# Nanobody variants against a putative pterin-4-alpha-carbinolamine dehydratase

The nanobody covers a mostly helical surface of its target, a putative pterin-4-alpha-carbinolamine dehydratase. Stretches near both ends of the target chain form this patch, which mixes charged and polar side chains with alanines, valines and leucines.

Target sequence: MSAALISKDDLEVGLAQLPAWQSSGEPGVAAGASITRKVDAPSFLAGIGWVRRIAEVAEDADHHPDIDIRWRSLTFTLSTHSAGGLTRNDLDLAARIDEIVAG

Starting nanobody: QLQLQESGPGLVKPSETLSLTCTVSGGSSGPLIIYDSWIRQPPGKGLEWIGHIFSSGITLYNPSLKNRVTISVDTSKNQFSLKLSSVTAADTAVYYCARLILLSPDGVSRGQGTLVTVSS

Predicted complex (target, then binder):
Amino acid sequence: MSAALISKDDLEVGLAQLPAWQSSGEPGVAAGASITRKVDAPSFLAGIGWVRRIAEVAEDADHHPDIDIRWRSLTFTLSTHSAGGLTRNDLDLAARIDEIVAG
Amino acid sequence: QLQLQESGPGLVKPSETLSLTCTVSGGSSGPLIIYDSWIRQPPGKGLEWIGHIFSSGITLYNPSLKNRVTISVDTSKNQFSLKLSSVTAADTAVYYCARLILLSPDGVSRGQGTLVTVSS
């Protein structure tokens, strides 16, 4: 159910609501695409704290981001490899990441 | 089916506050709401994000608008609102509300949009 590629319309509306995230694909195209966010934490330990909370959400959702940590600069990448692109799971987790790093 | 409907004045005078309400009705069982958001589309332009309010109460606003935007929720009425202060002609747009619900089979839901014109 939730592992299907996002339709063009849903992807456009969904990405409009995720302005901190950039898609690797063409506008409106979920197939073959990923989304990426880069964010600086106020400190290294704060960034690790975010990663721990994000990991807990990812485990609960059984959907996981790629996480690159360079000191306090964090890069998150999301895609659904089994579907070959972007699904609702990617947008849902992106929104959860946004919430965690905002608060 | 989850339905969102924007309501509010379609004409707002410059320097005044644009105020819109989104009423949410219907929907699937088990509300796993992630956030409620406002987006807009100025004439001849693409979609522009205004902001969201997460179920936690945390708000995020577009940095270019953030000093003028307030998003709030009335859970008792299943409504959320937008106030955009000090409007100019640049704020003329079709305004949409949207809701993101975790694991919803309906996907991302948005309203049909409402045109707000800023004019004397």

All structures and binding effects below are predicted by a model, so experiments could give different results. Numbering is sequential along each chain and follows no antibody scheme. Every change is in the binder, and each design is made from and compared with the baseline, the best design so far.

Design 1. F54K and S56F alter CDR2 together. In the starting nanobody, F54 lies against target D98 and E99, and S56 hydrogen-bonds to E99. Computed binding stays about level, and neither change is kept. Binder K54 forms a salt bridge with target E99, while F56 finds no lasting partner. Binder Y35 also gains a hydrogen bond to E99, leaving target Q17 and A95. The new polar contacts may offset those lost.

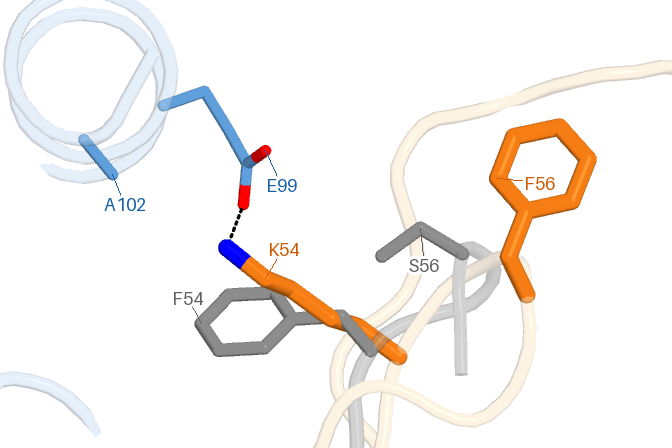
F54K and S56F near target E99 and A102, with the old binder laid onto the new pose, old side chains in gray, new ones in orange and target residues in blue. Each close-up shows one of several predicted models, with close polar atoms joined by dashes; the text follows the consensus of the predictions, so the two can differ.

Design 2. L103Y and G107W put two aromatic residues into CDR3. Binder L103 has a backbone hydrogen bond to target D92, and G107 only grazes target R88. The modelled interface improves, and both changes enter the baseline. Y103 keeps the backbone bond and rests against target A61 and D92. W107 covers target I6, D10, R88 and L91 and hydrogen-bonds to D92. Added packing may explain the gain, but this design cannot assign it to either change.

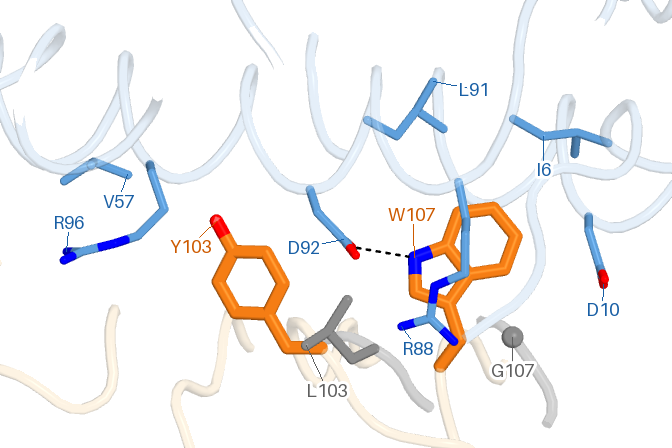
L103Y and G107W with target I6, D10, V57, R88, L91, D92 and R96.

Design 3. H52N replaces a CDR2 histidine that has only marginal contact with target Q17. The predicted effect is positive, and N52 is carried forward. The asparagine is just as loosely engaged with Q17, and binder I58 loses its packing against target A102, so the contacts do not explain the gain.

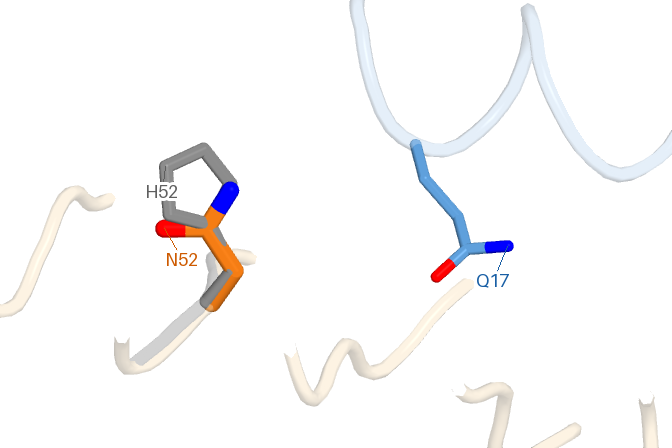
H52N beside target Q17.

Design 4. Y103E puts an acid in place of the CDR3 tyrosine that rests on target D92. Computed binding goes down sharply, and the baseline keeps Y103. The glutamate only skims target R88, D92 and R96, and binder L102 loses contact with target A95. Removing the ring's packing while bringing a negative charge near D92 probably accounts for the large drop.

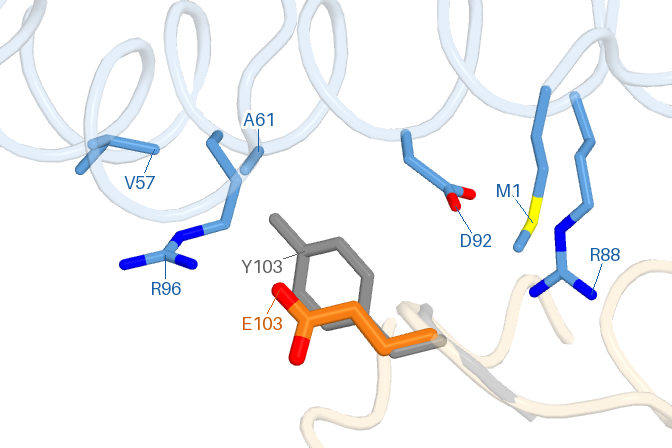
Y103E with target M1, V57, A61, R88, D92 and R96.

Design 5. I58F enlarges a CDR2 side chain that sits just within reach of target E99, A102 and G103. This design is far inferior by the score and is set aside. F58 settles against G103, the target's last residue, and binder L47 picks up target E12. These added contacts offer no clear reason for the loss.

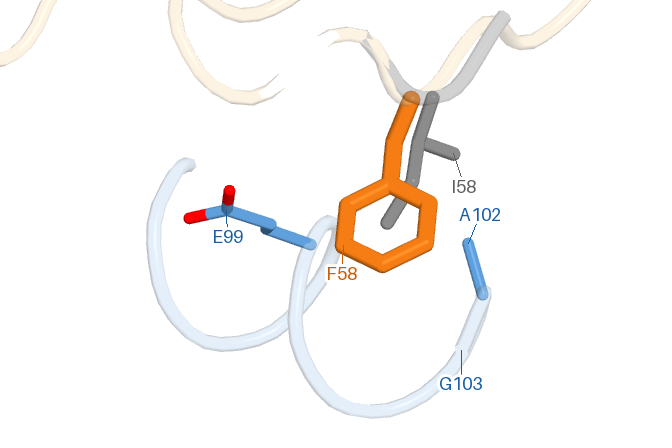
I58F near target E99, A102 and G103.

Design 6. S56H exchanges the CDR2 serine that hydrogen-bonds to target E99 for a histidine. The change is predicted to be harmful, so serine stays. H56 hardly reaches E99, and the missing bond is the likely cost. Design 1 loses the same bond without a net penalty, but there other binder residues make new polar contacts with E99.

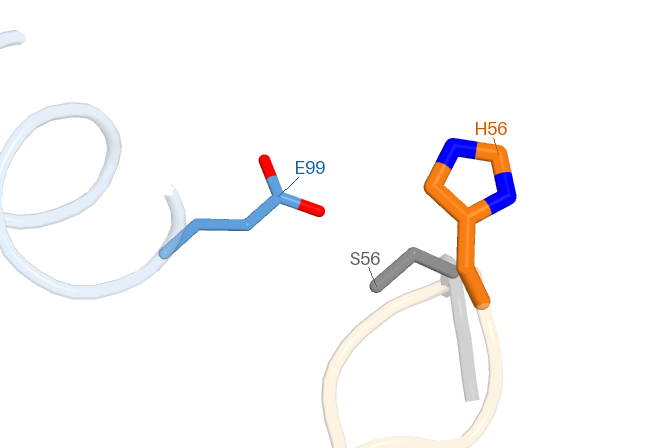
S56H beside target E99.

Design 7. Y103F removes just the hydroxyl from the binder tyrosine lying against target D92. The modelled interface deteriorates, and the baseline is unchanged. F103 leans on target A61 and has a backbone hydrogen bond to D92, but no longer packs against that residue. The hydroxyl may help position the ring among the charged side chains on this part of the target.

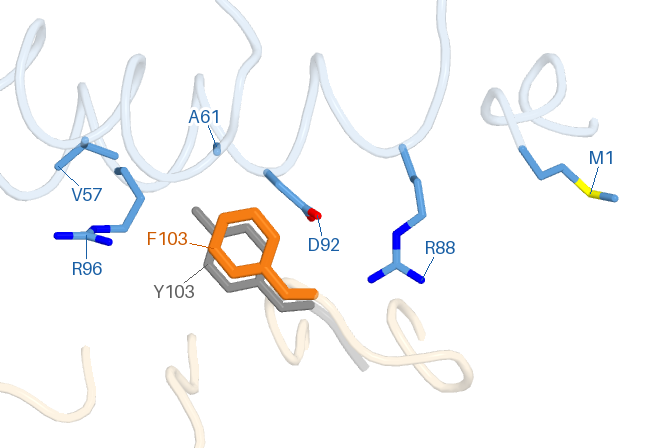
Y103F with target M1, V57, A61, R88, D92 and R96.

Design 8. Y103R and V108Y come together in CDR3, where Y103 contacts target D92 and V108 sits on target D10 and V13. The predicted effect is strongly negative, and both are dropped. R103 merely brushes target D60, A61 and D92, forming no salt bridge despite the nearby acids. Y108 keeps V13, gives up D10 and hydrogen-bonds to target Q17, while binder I33, I39 and A98 lose contacts. Either the missing ring at 103 or the extra bulk at 108 could be responsible.

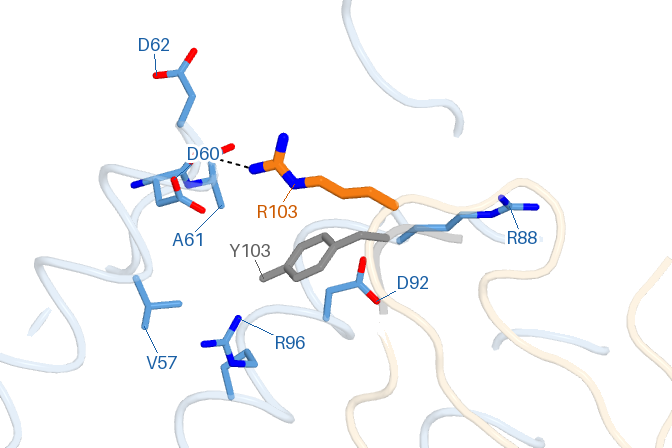
Y103R with target V57, D60, A61, D62, R88, D92 and R96.

Design 9. Y103V substitutes a short, branched side chain for the binder ring that contacts target D92. Computed binding goes down, and tyrosine remains in the baseline. V103 makes only glancing contact with target R88 and D92, which suggests that valine is too short to cover the surface that tyrosine reaches.

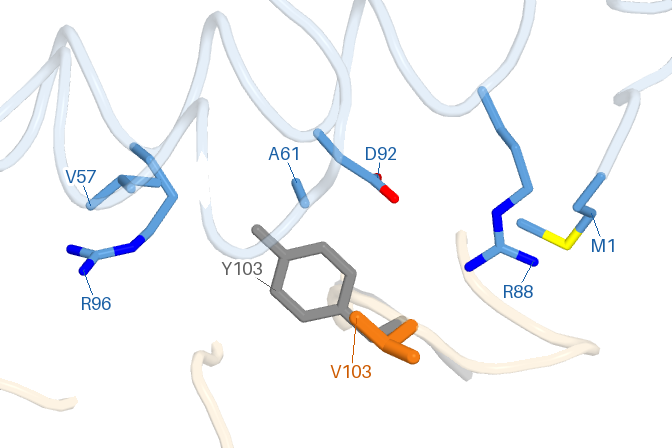
Y103V with target M1, V57, A61, R88, D92 and R96.

Design 10. N52H restores the starting histidine in CDR2, and Y103F accompanies it. In the baseline, N52 lightly touches target Q17 and Y103 lies on target D92. The pair is predicted to be very harmful and is not retained. H52 remains at the edge of Q17, F103 behaves as in design 7, and binder I33, L100 and L102 lose contacts. The drop is larger than for Y103F alone, consistent with the preference for asparagine in design 3.

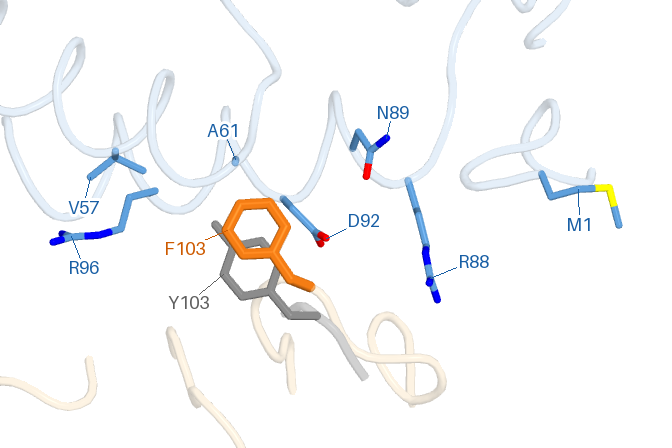
Y103F with target M1, V57, A61, R88, N89, D92 and R96.

Design 11. W107G returns a CDR3 position to glycine, removing a tryptophan that contacts target I6, D10, R88 and L91 and hydrogen-bonds to D92. The result is superior by the score and becomes the baseline. G107 scarcely meets R88, although binder V108 now packs against that arginine. The contacts do not readily explain the gain; glycine may let the loop sit with less strain. In this background the tryptophan is a liability, which points toward L103Y as the useful part of design 2.

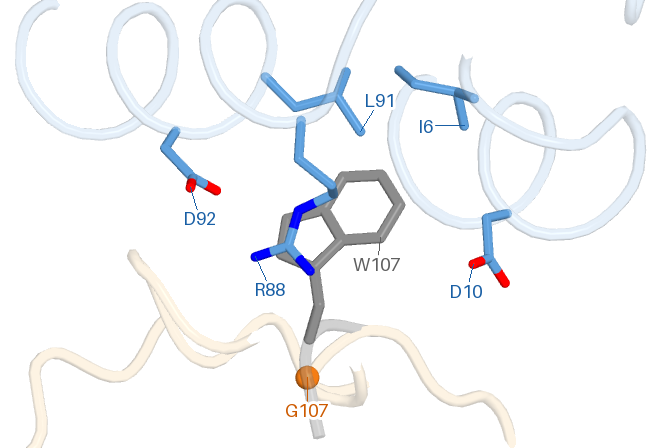
W107G with target I6, D10, R88, L91 and D92.

Design 12. S56D places a carboxylate where the binder's serine hydrogen-bonds to target E99. The modelled interface deteriorates greatly, and S56 is kept. D56 lies against E99, so repulsion between like charges probably adds to the cost of losing the bond. Elsewhere, binder Y103 loses a hydrogen bond that it makes to target R96 in the current baseline.

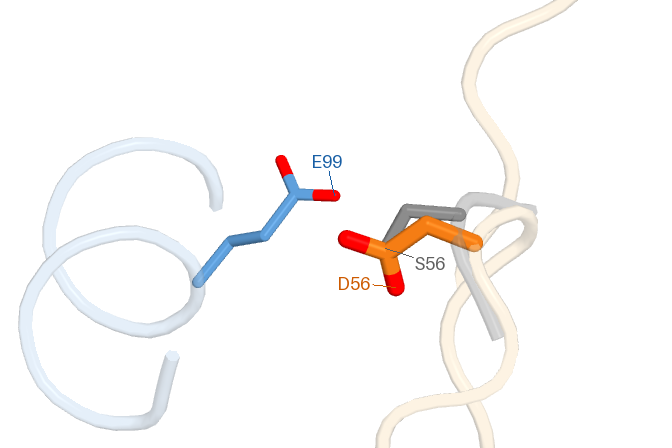
S56D beside target E99.

Design 13. L102E introduces a charge at a CDR3 leucine nestled against target D92, A95 and R96. Computed binding goes down steeply, and leucine stays. E102 forms a salt bridge with R96, but the leucine's packing disappears, as does that of binder Y103 on D92. The ion pair apparently cannot replace a close nonpolar fit, and the acidic D92 may also disfavor glutamate here.

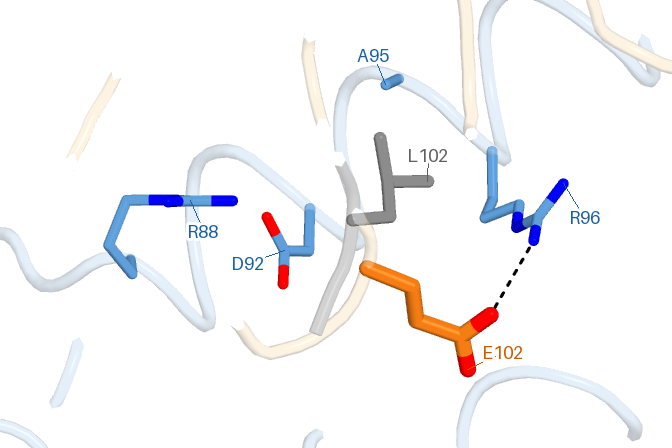
L102E with target R88, D92, A95 and R96.

Design 14. Y35L shortens a CDR1 residue that hydrogen-bonds to the backbone of target Q17 and rests on target L18 and A95. The change is predicted to be helpful and joins the baseline. L35 has only faint contact with those residues, while binder N52 now bonds to the Q17 backbone. The smaller side chain may give asparagine access to the site that tyrosine occupied.

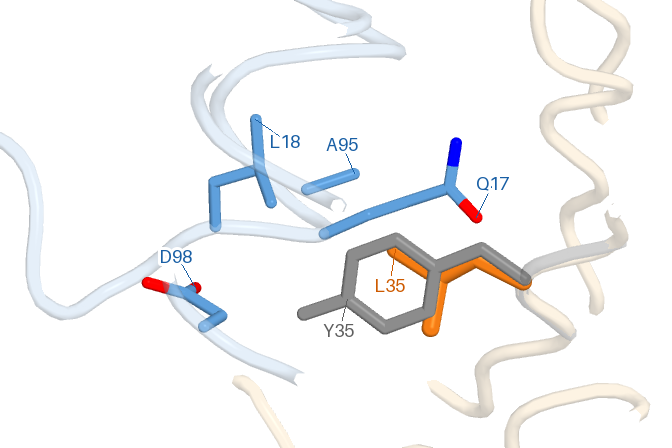
Y35L with target Q17, L18, A95 and D98.

Design 15. I101V trims a CDR3 residue whose backbone hydrogen-bonds to target R88. It is predicted to be harmless but brings no clear gain, so I101 stays. V101 makes the same bond, while binder Y103 gains packing on target R96 and binder V108 loses it on R88. A contact made through the main chain plausibly tolerates such a small side-chain difference.

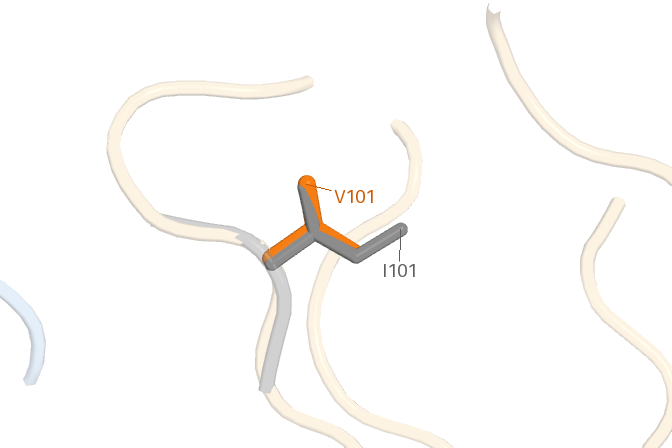
I101V, with no target residue close enough to be drawn.

Design 16. A98Q lengthens a CDR3 alanine that sits against target Q17. The predicted effect is roughly neutral, and the baseline stands. Q98 hydrogen-bonds to Q17 and to the backbone of target V13, also packing on V13, while binder I39 loses contact with target A16. The new bonds may only repay that loss and the cost of taking an amide out of water.

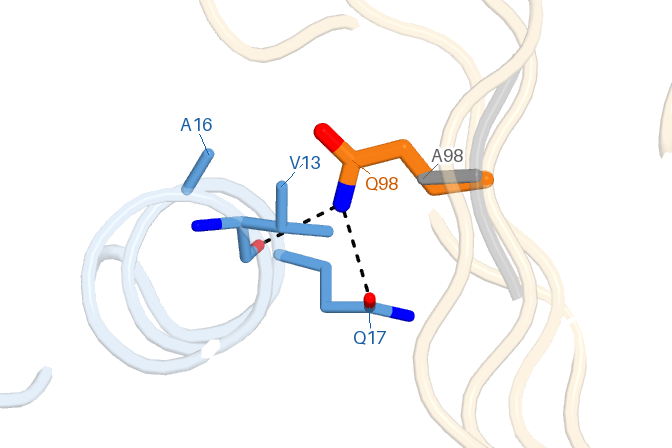
A98Q with target V13, A16 and Q17.

The best design overall is design 14, which is far superior to the start by the score and has a confidently predicted interface. It differs from the starting nanobody by Y35L, H52N and L103Y.

Final nanobody: QLQLQESGPGLVKPSETLSLTCTVSGGSSGPLIILDSWIRQPPGKGLEWIGNIFSSGITLYNPSLKNRVTISVDTSKNQFSLKLSSVTAADTAVYYCARLILYSPDGVSRGQGTLVTVSS

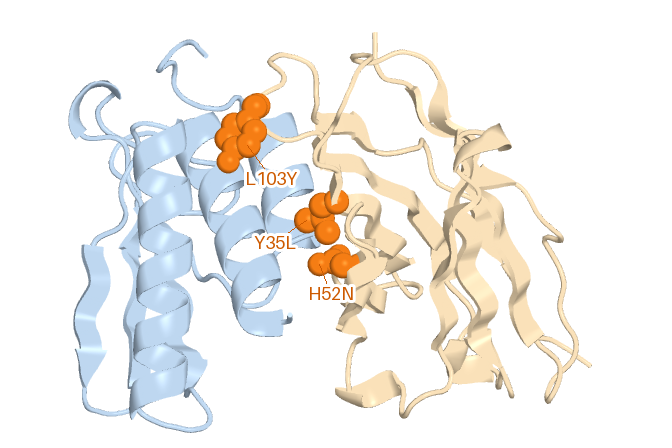
The whole final complex, with the target in pale blue, the binder in pale orange and the side chains that differ from the start as orange spheres.

The predictions favor a binder whose CDR3 lies along the target helix from R88 to R96. Binder positions 101 and 104 make backbone hydrogen bonds to target R88, and either isoleucine or valine serves at 101. Leucine at 102 supplies nonpolar packing on target D92, A95 and R96. Tyrosine at 103 contacts D92 and hydrogen-bonds to R96, and it is preferred over phenylalanine, valine and especially glutamate. Glycine is favored over tryptophan at 107, next to a valine that covers target D10, V13 and R88.

Around target Q17, the favored binder combines leucine at 35 with asparagine at 52, which bonds to the Q17 backbone, while binder S37 and A98 also contact that glutamine. Target E99 is best given a hydrogen-bond donor or a positive partner: serine at binder position 56 beside F54 serves, and the K54 and F56 pair does about as well. The predictions argue against acids at binder positions 56, 102 and 103, all close to target carboxylates, and against histidine at 56 or phenylalanine at 58. On this surface, a larger side chain with more contacts does not reliably raise computed binding.